Scientist: The target is a NACHT domain-containing protein from Saccharopolyspora shandongensis, possibly just one domain of it: MLLASSRLATLTGVGGVGKTRLALRVAAHAQRSFPAGVFLAQLADLNDPGLVPQVVAIAAGLRDHSDDPVAALSGYLADKQALLVLDNCEHLCDACGFLISELLQTCPQVRVLTTSRQALRIAGEQVFVVPPLSTVDPDQPMTPDDLEQYEAAKLPLALRCVR

The starting design is an 89-residue minibinder: QSALDSAKKIIEFIKEQVKESGDEKLRELAKELEEKFKKFEENRDEETFEEFIEVAEEVLEELHEDGDGDLVLHLGIALFFVELAYKNQ

Predicted structure:
């Protein structure tokens, strides 16, 4: 069976550093194909699943956050060709899956790339297993080159790195 | 091993998806991409790796010009898997 074109790719496997590095490299390759931008939501330190939509909205550059950040995101992205990268979804799988499902239904030109220890198990998800990185330390922090690639893929607007 | 299996499936998918494209350059680049991947898969050396990467970058450029964001995403993943296999050999 041929791989179907998918609007949601989930990178799974052990360790967060290899998956994050892959997500950033993919984002750097993809930036020219997403004129509205490539946006990174780092979820590793987020404990409250109810805040997932707000964190993603902030990552997408929305300024004032309404009482309904899902609706705000959907409205903002409805006519945009953008890539959302949600990093470290494993402890927030249900909340991430719910938001992603909503966005894919309402925003036809949006694509989503996630990293997680486990699949989100939602419709349209294509799972890629990232094998162990035996020659790369999984605890190694992002290099300056990794950060530069991310910053080049995202416009230098007032992006909040917290949440 | 499984990284190369995943990359192979993605590369075959890309070749199939562009088979009916009106962009003849993209169709030829996709064929070359598969050829260079097979050479890297067989030889696992720096020369074949670099040849694969060079063609992959040409495919990315052509996919970007055609506005095919889905295939750009897929190729980016395949590139990572090939790079991973090369580093871990």
């Amino acid at each position: 069976m041929l791989l179907a074109s998918s609007r949601l790719a989930t990178l799974t496997g052990v360790g967060g550093v290899g998956k994050t590095r892959l997500a950033l490299r993919v984002a750097a390759h993809a930036q020219r194909s997403f004129p509205a931008g490539v946006f990174l939501a780092q979820l590793a330190d987020l404990n409250d699943p109810g805040l997932v939509p707000q964190v993603v909205a902030i990552a997408a550059g929305l300024r004032d956050h309404s009482d309904d950040p899902v609706a705000a995101l959907s409205g903002y992205l409805a006519d945009k060709q953008a890539l959302l990268v949600l990093d470290n979804c494993e402890h927030l799988c249900d909340a991430c899956g719910f938001l992603i499902s909503e966005l894919l239904q309402t925003c036809p030109q949006v694509r989503v790339l996630t990293t997680s220890r486990q699949a989100l198990r939602i419709a349209g998800e294509q799972v890629f297993v990232v094998p162990p990185l035996s020659t790369v330390d999984p605890d190694q922090p992002m290099t300056p080159d990794d950060l530069e690639q991310y910053e080049a893929a995202k416009l230098p607007l007032a992006l909040r790195c917290v949440r | 091993q499984s990284a190369l299996d995943s990359a192979k499936k993605i590369i075959e998918f890309i070749k199939e998806q562009v088979k009916e494209s009106g962009d003849e350059k993209l169709r030829e680049l996709a064929k070359e991409l598969e050829e260079k991947f097979k050479k890297f898969e067989e030889n696992r050396d720096e020369e074949t790796f670099e040849e694969f990467i060079e063609v992959a970058e040409e495919v990315l450029e052509e996919l970007h010009e055609d506005g095919d964001g889905d295939l750009v995403l897929h190729l980016g993943i395949a590139l990572f898997f090939v790079e991973l296999a090369y580093k871990n050999q």

Where do they meet?

Colleague: The binder's fourth helix lies across a hydrophobic target surface that includes Leu22, Val26 and Phe128, bordered by Arg25, His29, Arg32 and Arg111. Binder helices 1 and 3 add flanking contacts. All structures and outcomes here are computed, and none is confirmed by experiment.

Scientist: Is it true that Leu79→Met would leave binding unaffected?

Colleague: No, predicted binding rises, and this variant becomes the reference, the design we build on. Both side chains rest against target His29 from helix 4, and binder Leu73 gains contact with target Leu83. Flexible, unbranched methionine may fit the histidine ring more comfortably.

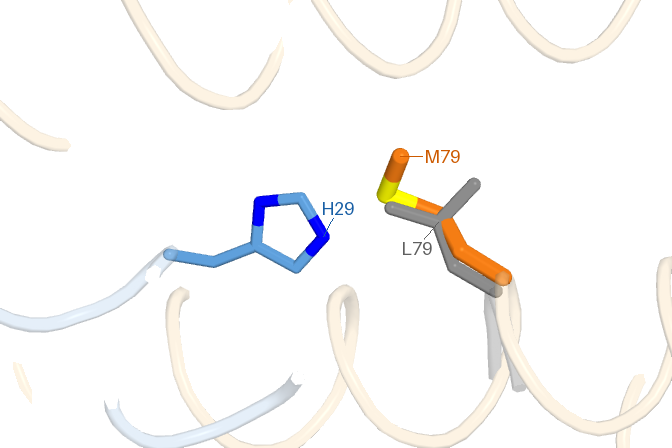
Leu79→Met beside target His29, with the old side chain gray, the new one orange and target residues blue. Here and below, any dashes link polar atoms that lie close in one sampled model; the text counts only contacts that most of the models share.

Scientist: What happens if I introduce Glu83→Asp?

Colleague: Binding is predicted to decrease. Either acid forms a salt bridge from helix 4 to target Arg25, but binder Ile10 loses contact with target Leu3. The shorter aspartate may keep that bridge at some cost to the overall fit.

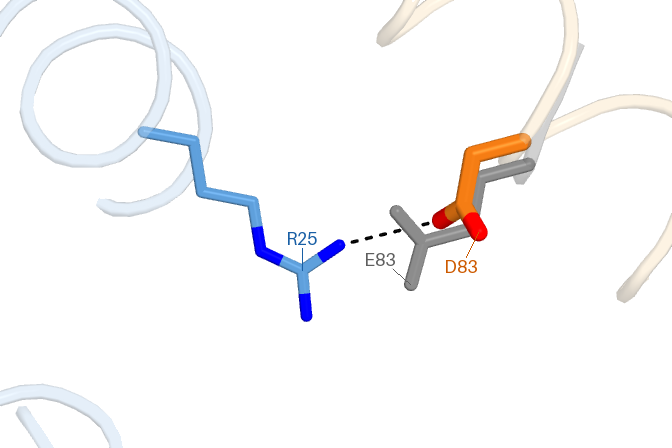
Glu83→Asp beside target Arg25.

Scientist: How does Phe81→Tyr affect binding strength?

Colleague: Predicted strength is about the same, so phenylalanine stays. On helix 4, it touches target Val130 and Pro131. Tyrosine keeps Pro131 and trades the Val130 contact for a hydrogen bond to the target's Val129 backbone, apparently an even exchange.

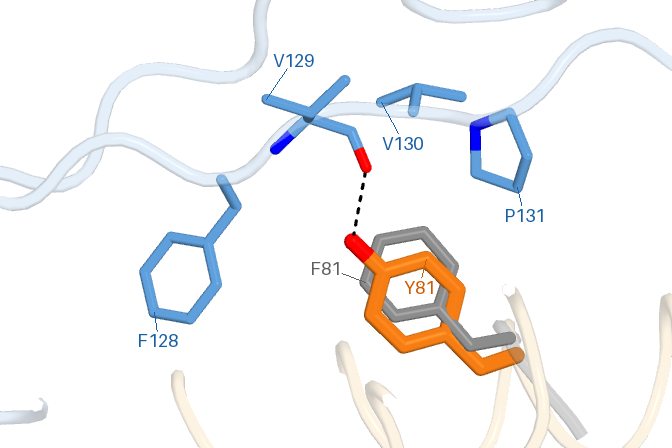
Phe81→Tyr with target Phe128, Val129, Val130 and Pro131.

Scientist: Would Leu73→Phe be preferred over the reference?

Colleague: No, the reference is predicted to bind far better. Its leucine, on helix 4, nestles against target Leu83. A rigid ring may be too bulky there, but the variant cannot be placed reliably on the target, so its contacts are unknown.

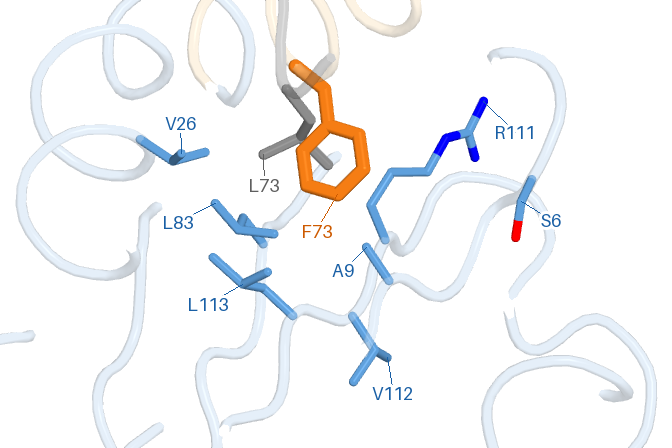
Leu73→Phe among target Ala9, Val26, Leu83, Arg111 and Leu113.

Scientist: Would Glu61→Phe + Phe81→Glu leave binding unchanged?

Colleague: No, predicted binding drops sharply. In the reference, Glu61 on helix 3 pairs with target Arg32, while Phe81 covers target Val130 and Pro131. No dependable arrangement emerges for the variant. Removing a salt bridge and putting charge against a nonpolar patch could both hurt, and this pair cannot separate them.

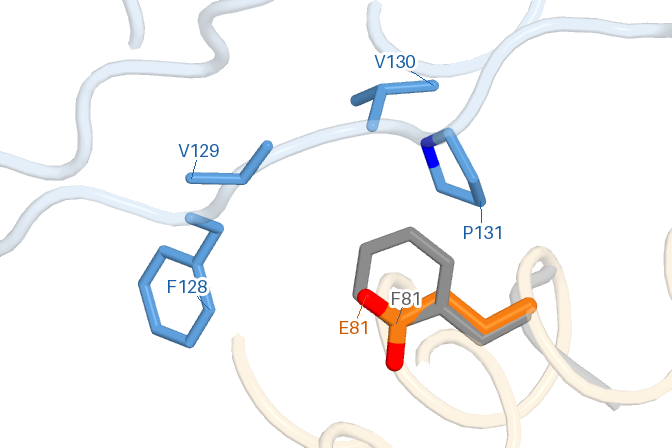
Phe81→Glu, with the variant laid onto the earlier design's pose, near target Phe128, Val129, Val130 and Pro131.

Scientist: Suppose I introduce Glu61→Gln + Leu73→Glu. What happens?

Colleague: Modelled binding decreases. Gln61 replaces the salt bridge to target Arg32 with a hydrogen bond. Glu73 leaves target Leu83, touches target Val26 and pairs with target Arg111, while binder Asp70 loses its hydrogen bond to target Ser5. The new bridge may not repay the cost of partly burying a charge, though either substitution could be responsible.

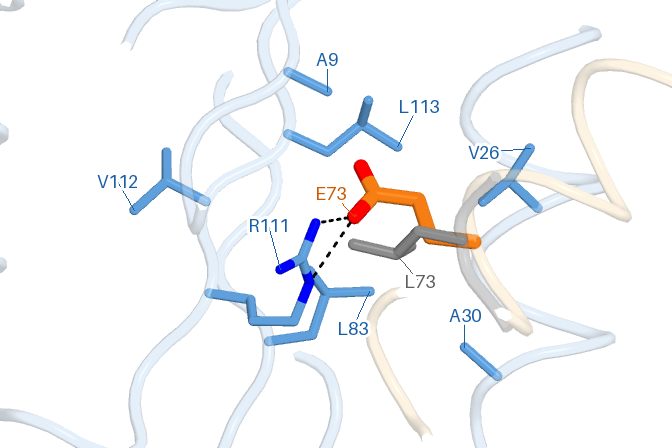
Leu73→Glu among target Ala9, Val26, Leu83 and Arg111.

Scientist: What is the impact of Gly69→Leu?

Colleague: Predicted binding strength increases, making this the new reference. Glycine, early in helix 4, only grazes target Ser33 and Phe34. Leucine reaches the target's Phe34, Gln81, Gln109 and Arg111, and several contacts elsewhere rearrange. It probably fills vacant space and may also steady the helix.

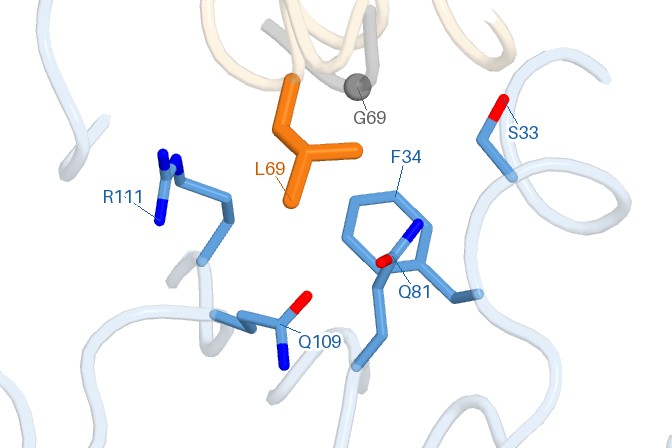
Gly69→Leu with target Ser33, Phe34, Gln81, Gln109 and Arg111.

Scientist: Would Ser2→Gln engage the target better than the reference?

Colleague: No, the reference is expected to bind far better. Serine, in the binder's N-terminal loop, brushes target Pro131, and glutamine only skims that residue and Pro132. Binder His74 loses target Ser5, and binder Phe80 exchanges target Val26 and Val130 for Arg25. That suggests a shifted fit, but the local contacts don't explain so large a drop.

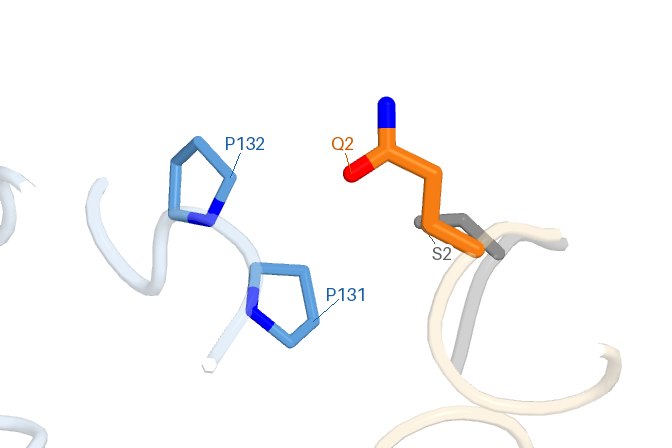
Ser2→Gln near target Pro131 and Pro132.

Scientist: Is binding unaffected by Phe81→Glu alone?

Colleague: No, computed binding falls steeply. The ring's contacts with target Val130 and Pro131 disappear, and glutamate finds no lasting partner. Since tyrosine is tolerated, this patch seems to need a large, mostly nonpolar side chain. This substitution could also account for the earlier drop with Glu61→Phe, whose own effect remains unknown.

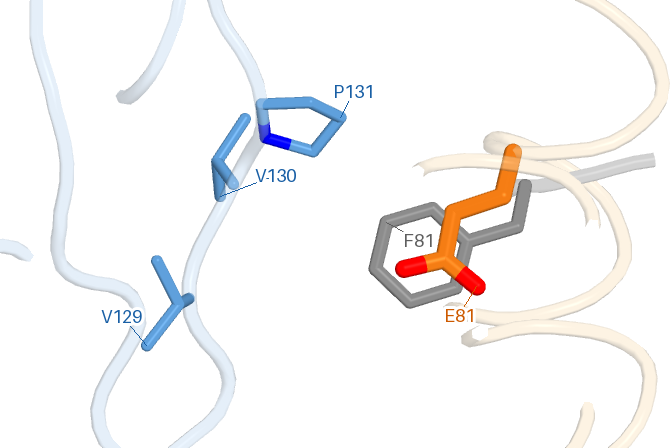
Phe81→Glu beside target Val129, Val130 and Pro131.

Scientist: What happens to binding with Phe13→Met + Phe80→Ala?

Colleague: It is predicted to increase greatly, and both substitutions enter the reference. On helix 1, Met13 keeps phenylalanine's contacts with target Leu3, Ala4 and Ser5. On helix 4, Ala80 retains target Leu22 and Val26 and exchanges Val130 for Arg25. Binder Gln17 and His64 gain hydrogen bonds to target Ser5 and Ser33, respectively. Less bulk may let the helices settle closer, but neither substitution can be credited alone.

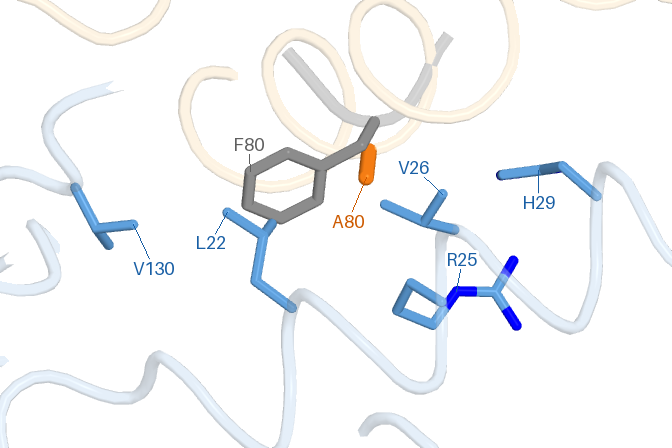
Phe80→Ala with target Leu22, Arg25, Val26, His29 and Val130.

Scientist: What does Glu83→Pro do to binding strength?

Colleague: Predicted strength decreases. Glutamate now both bridges to target Arg25 and hydrogen-bonds to target His29, lying against its ring. Proline maintains none of this and, lacking a backbone amide hydrogen, may also distort helix 4.

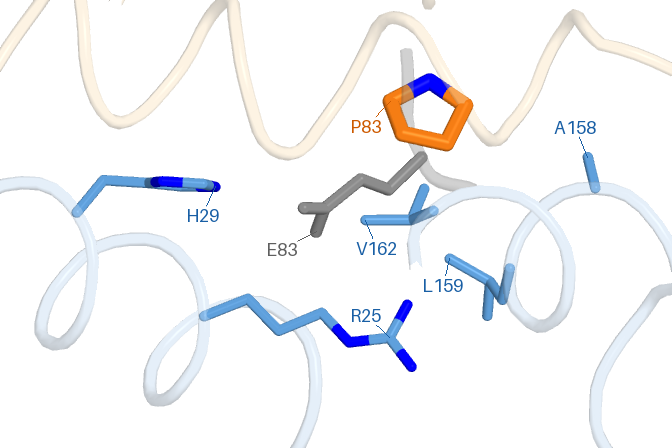
Glu83→Pro with target Arg25, His29, Ala158, Leu159 and Val162.

Scientist: Would Glu12→Ser be preferred over the reference?

Colleague: No, neither is predicted to bind better. This helix 1 glutamate hardly reaches target Leu2, and serine makes no persistent contact, so there seems little to gain or lose.

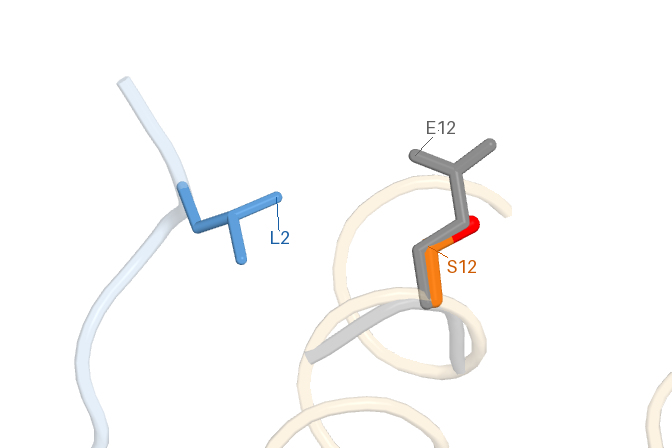
Glu12→Ser near target Leu2.

Scientist: Is it true that Asn88→Asp would leave binding unaffected?

Colleague: Yes, predicted binding is essentially unaffected, so asparagine stays. Both residues touch target Leu133 from the end of helix 4. Aspartate adds hydrogen bonds to the side chain and backbone of target Ser134, but these may merely replace bonds to water.

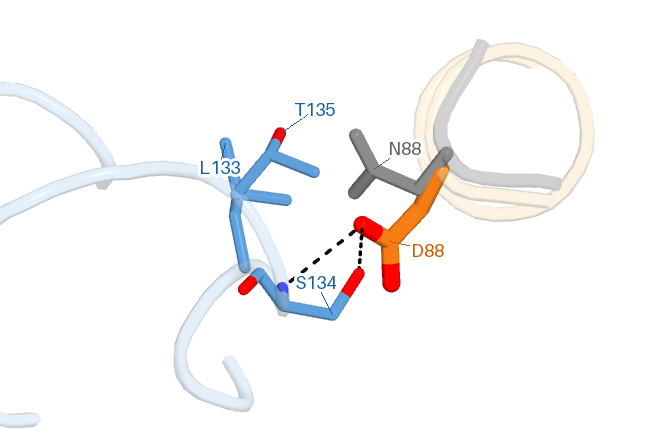
Asn88→Asp beside target Leu133, Ser134 and Thr135.

Scientist: If I introduce Leu69→Ile, what happens?

Colleague: Modelled binding stays put, and leucine is retained. Both isomers meet target Phe34, Gln81, Gln109 and Arg111, although some contacts shift elsewhere. Filling this space appears to matter more than where the side chain branches.

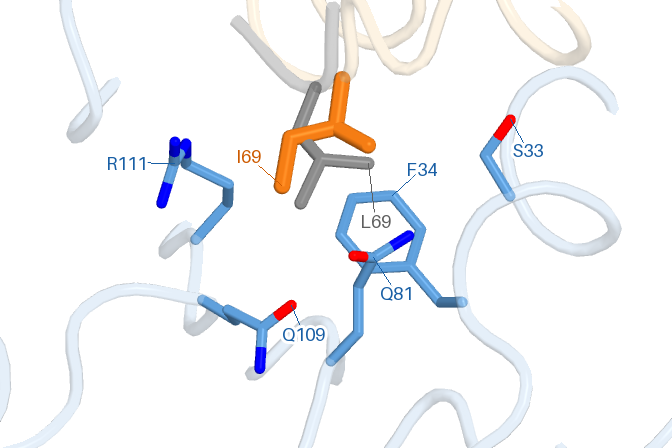
Leu69→Ile with target Ser33, Phe34, Gln81, Gln109 and Arg111.

Scientist: What is the impact of Ser6→Thr?

Colleague: Predicted strength is about the same, so the reference stands. This helix 1 serine lightly touches target Val129, whereas threonine leans on target Phe128. Binder His74 also gains a hydrogen bond to the backbone of the target's own Ser6. These additions apparently contribute little.

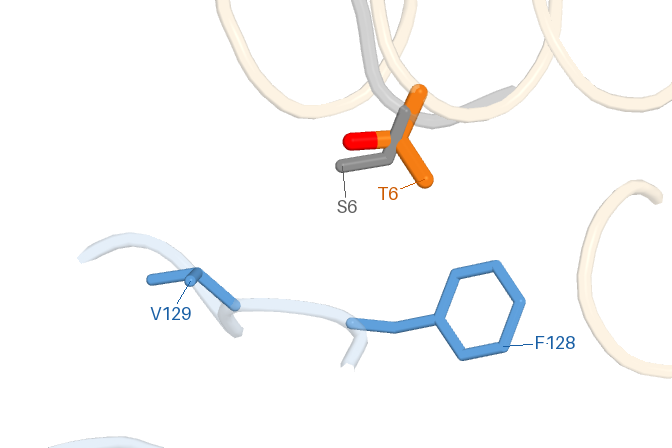
Ser6→Thr near target Phe128 and Val129.

Scientist: Which design comes out best overall?

Colleague: The one carrying Phe13→Met + Gly69→Leu + Leu79→Met + Phe80→Ala. It is predicted to bind far better than the start, with a confidently modelled interface. Its sequence is: QSALDSAKKIIEMIKEQVKESGDEKLRELAKELEEKFKKFEENRDEETFEEFIEVAEEVLEELHEDGDLDLVLHLGIAMAFVELAYKNQ

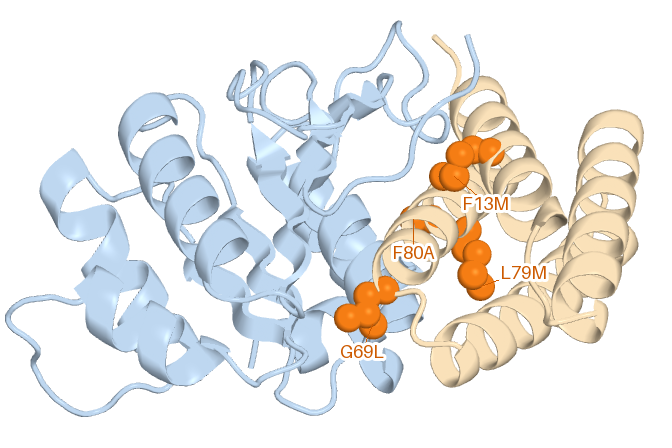
The final complex, with the target pale blue, the binder pale orange and side chains that differ from the start as orange spheres.

Scientist: So what does this target want from a binder?

Colleague: The predictions favor a closely fitting, largely hydrophobic helix 4. That means leucine or isoleucine at binder position 69 against target Phe34, leucine at 73, methionine at 79 against target His29, and an aromatic ring at 81 near target Val130. Alanine at 80 and methionine at 13 are favored as a pair. Around that core, binder Glu61, Asp70 and Glu83 meet target Arg32, Arg111 and Arg25, respectively, though only Glu83 is varied on its own.

The predictions argue against glutamate at 81, phenylalanine at 73, aspartate or proline at 83 and, for unclear reasons, glutamine at 2. Charge at 73 is suspect too. Extra contacts at the rim bring little, and the predicted gains seem to come from matching each nonpolar side chain to the room available.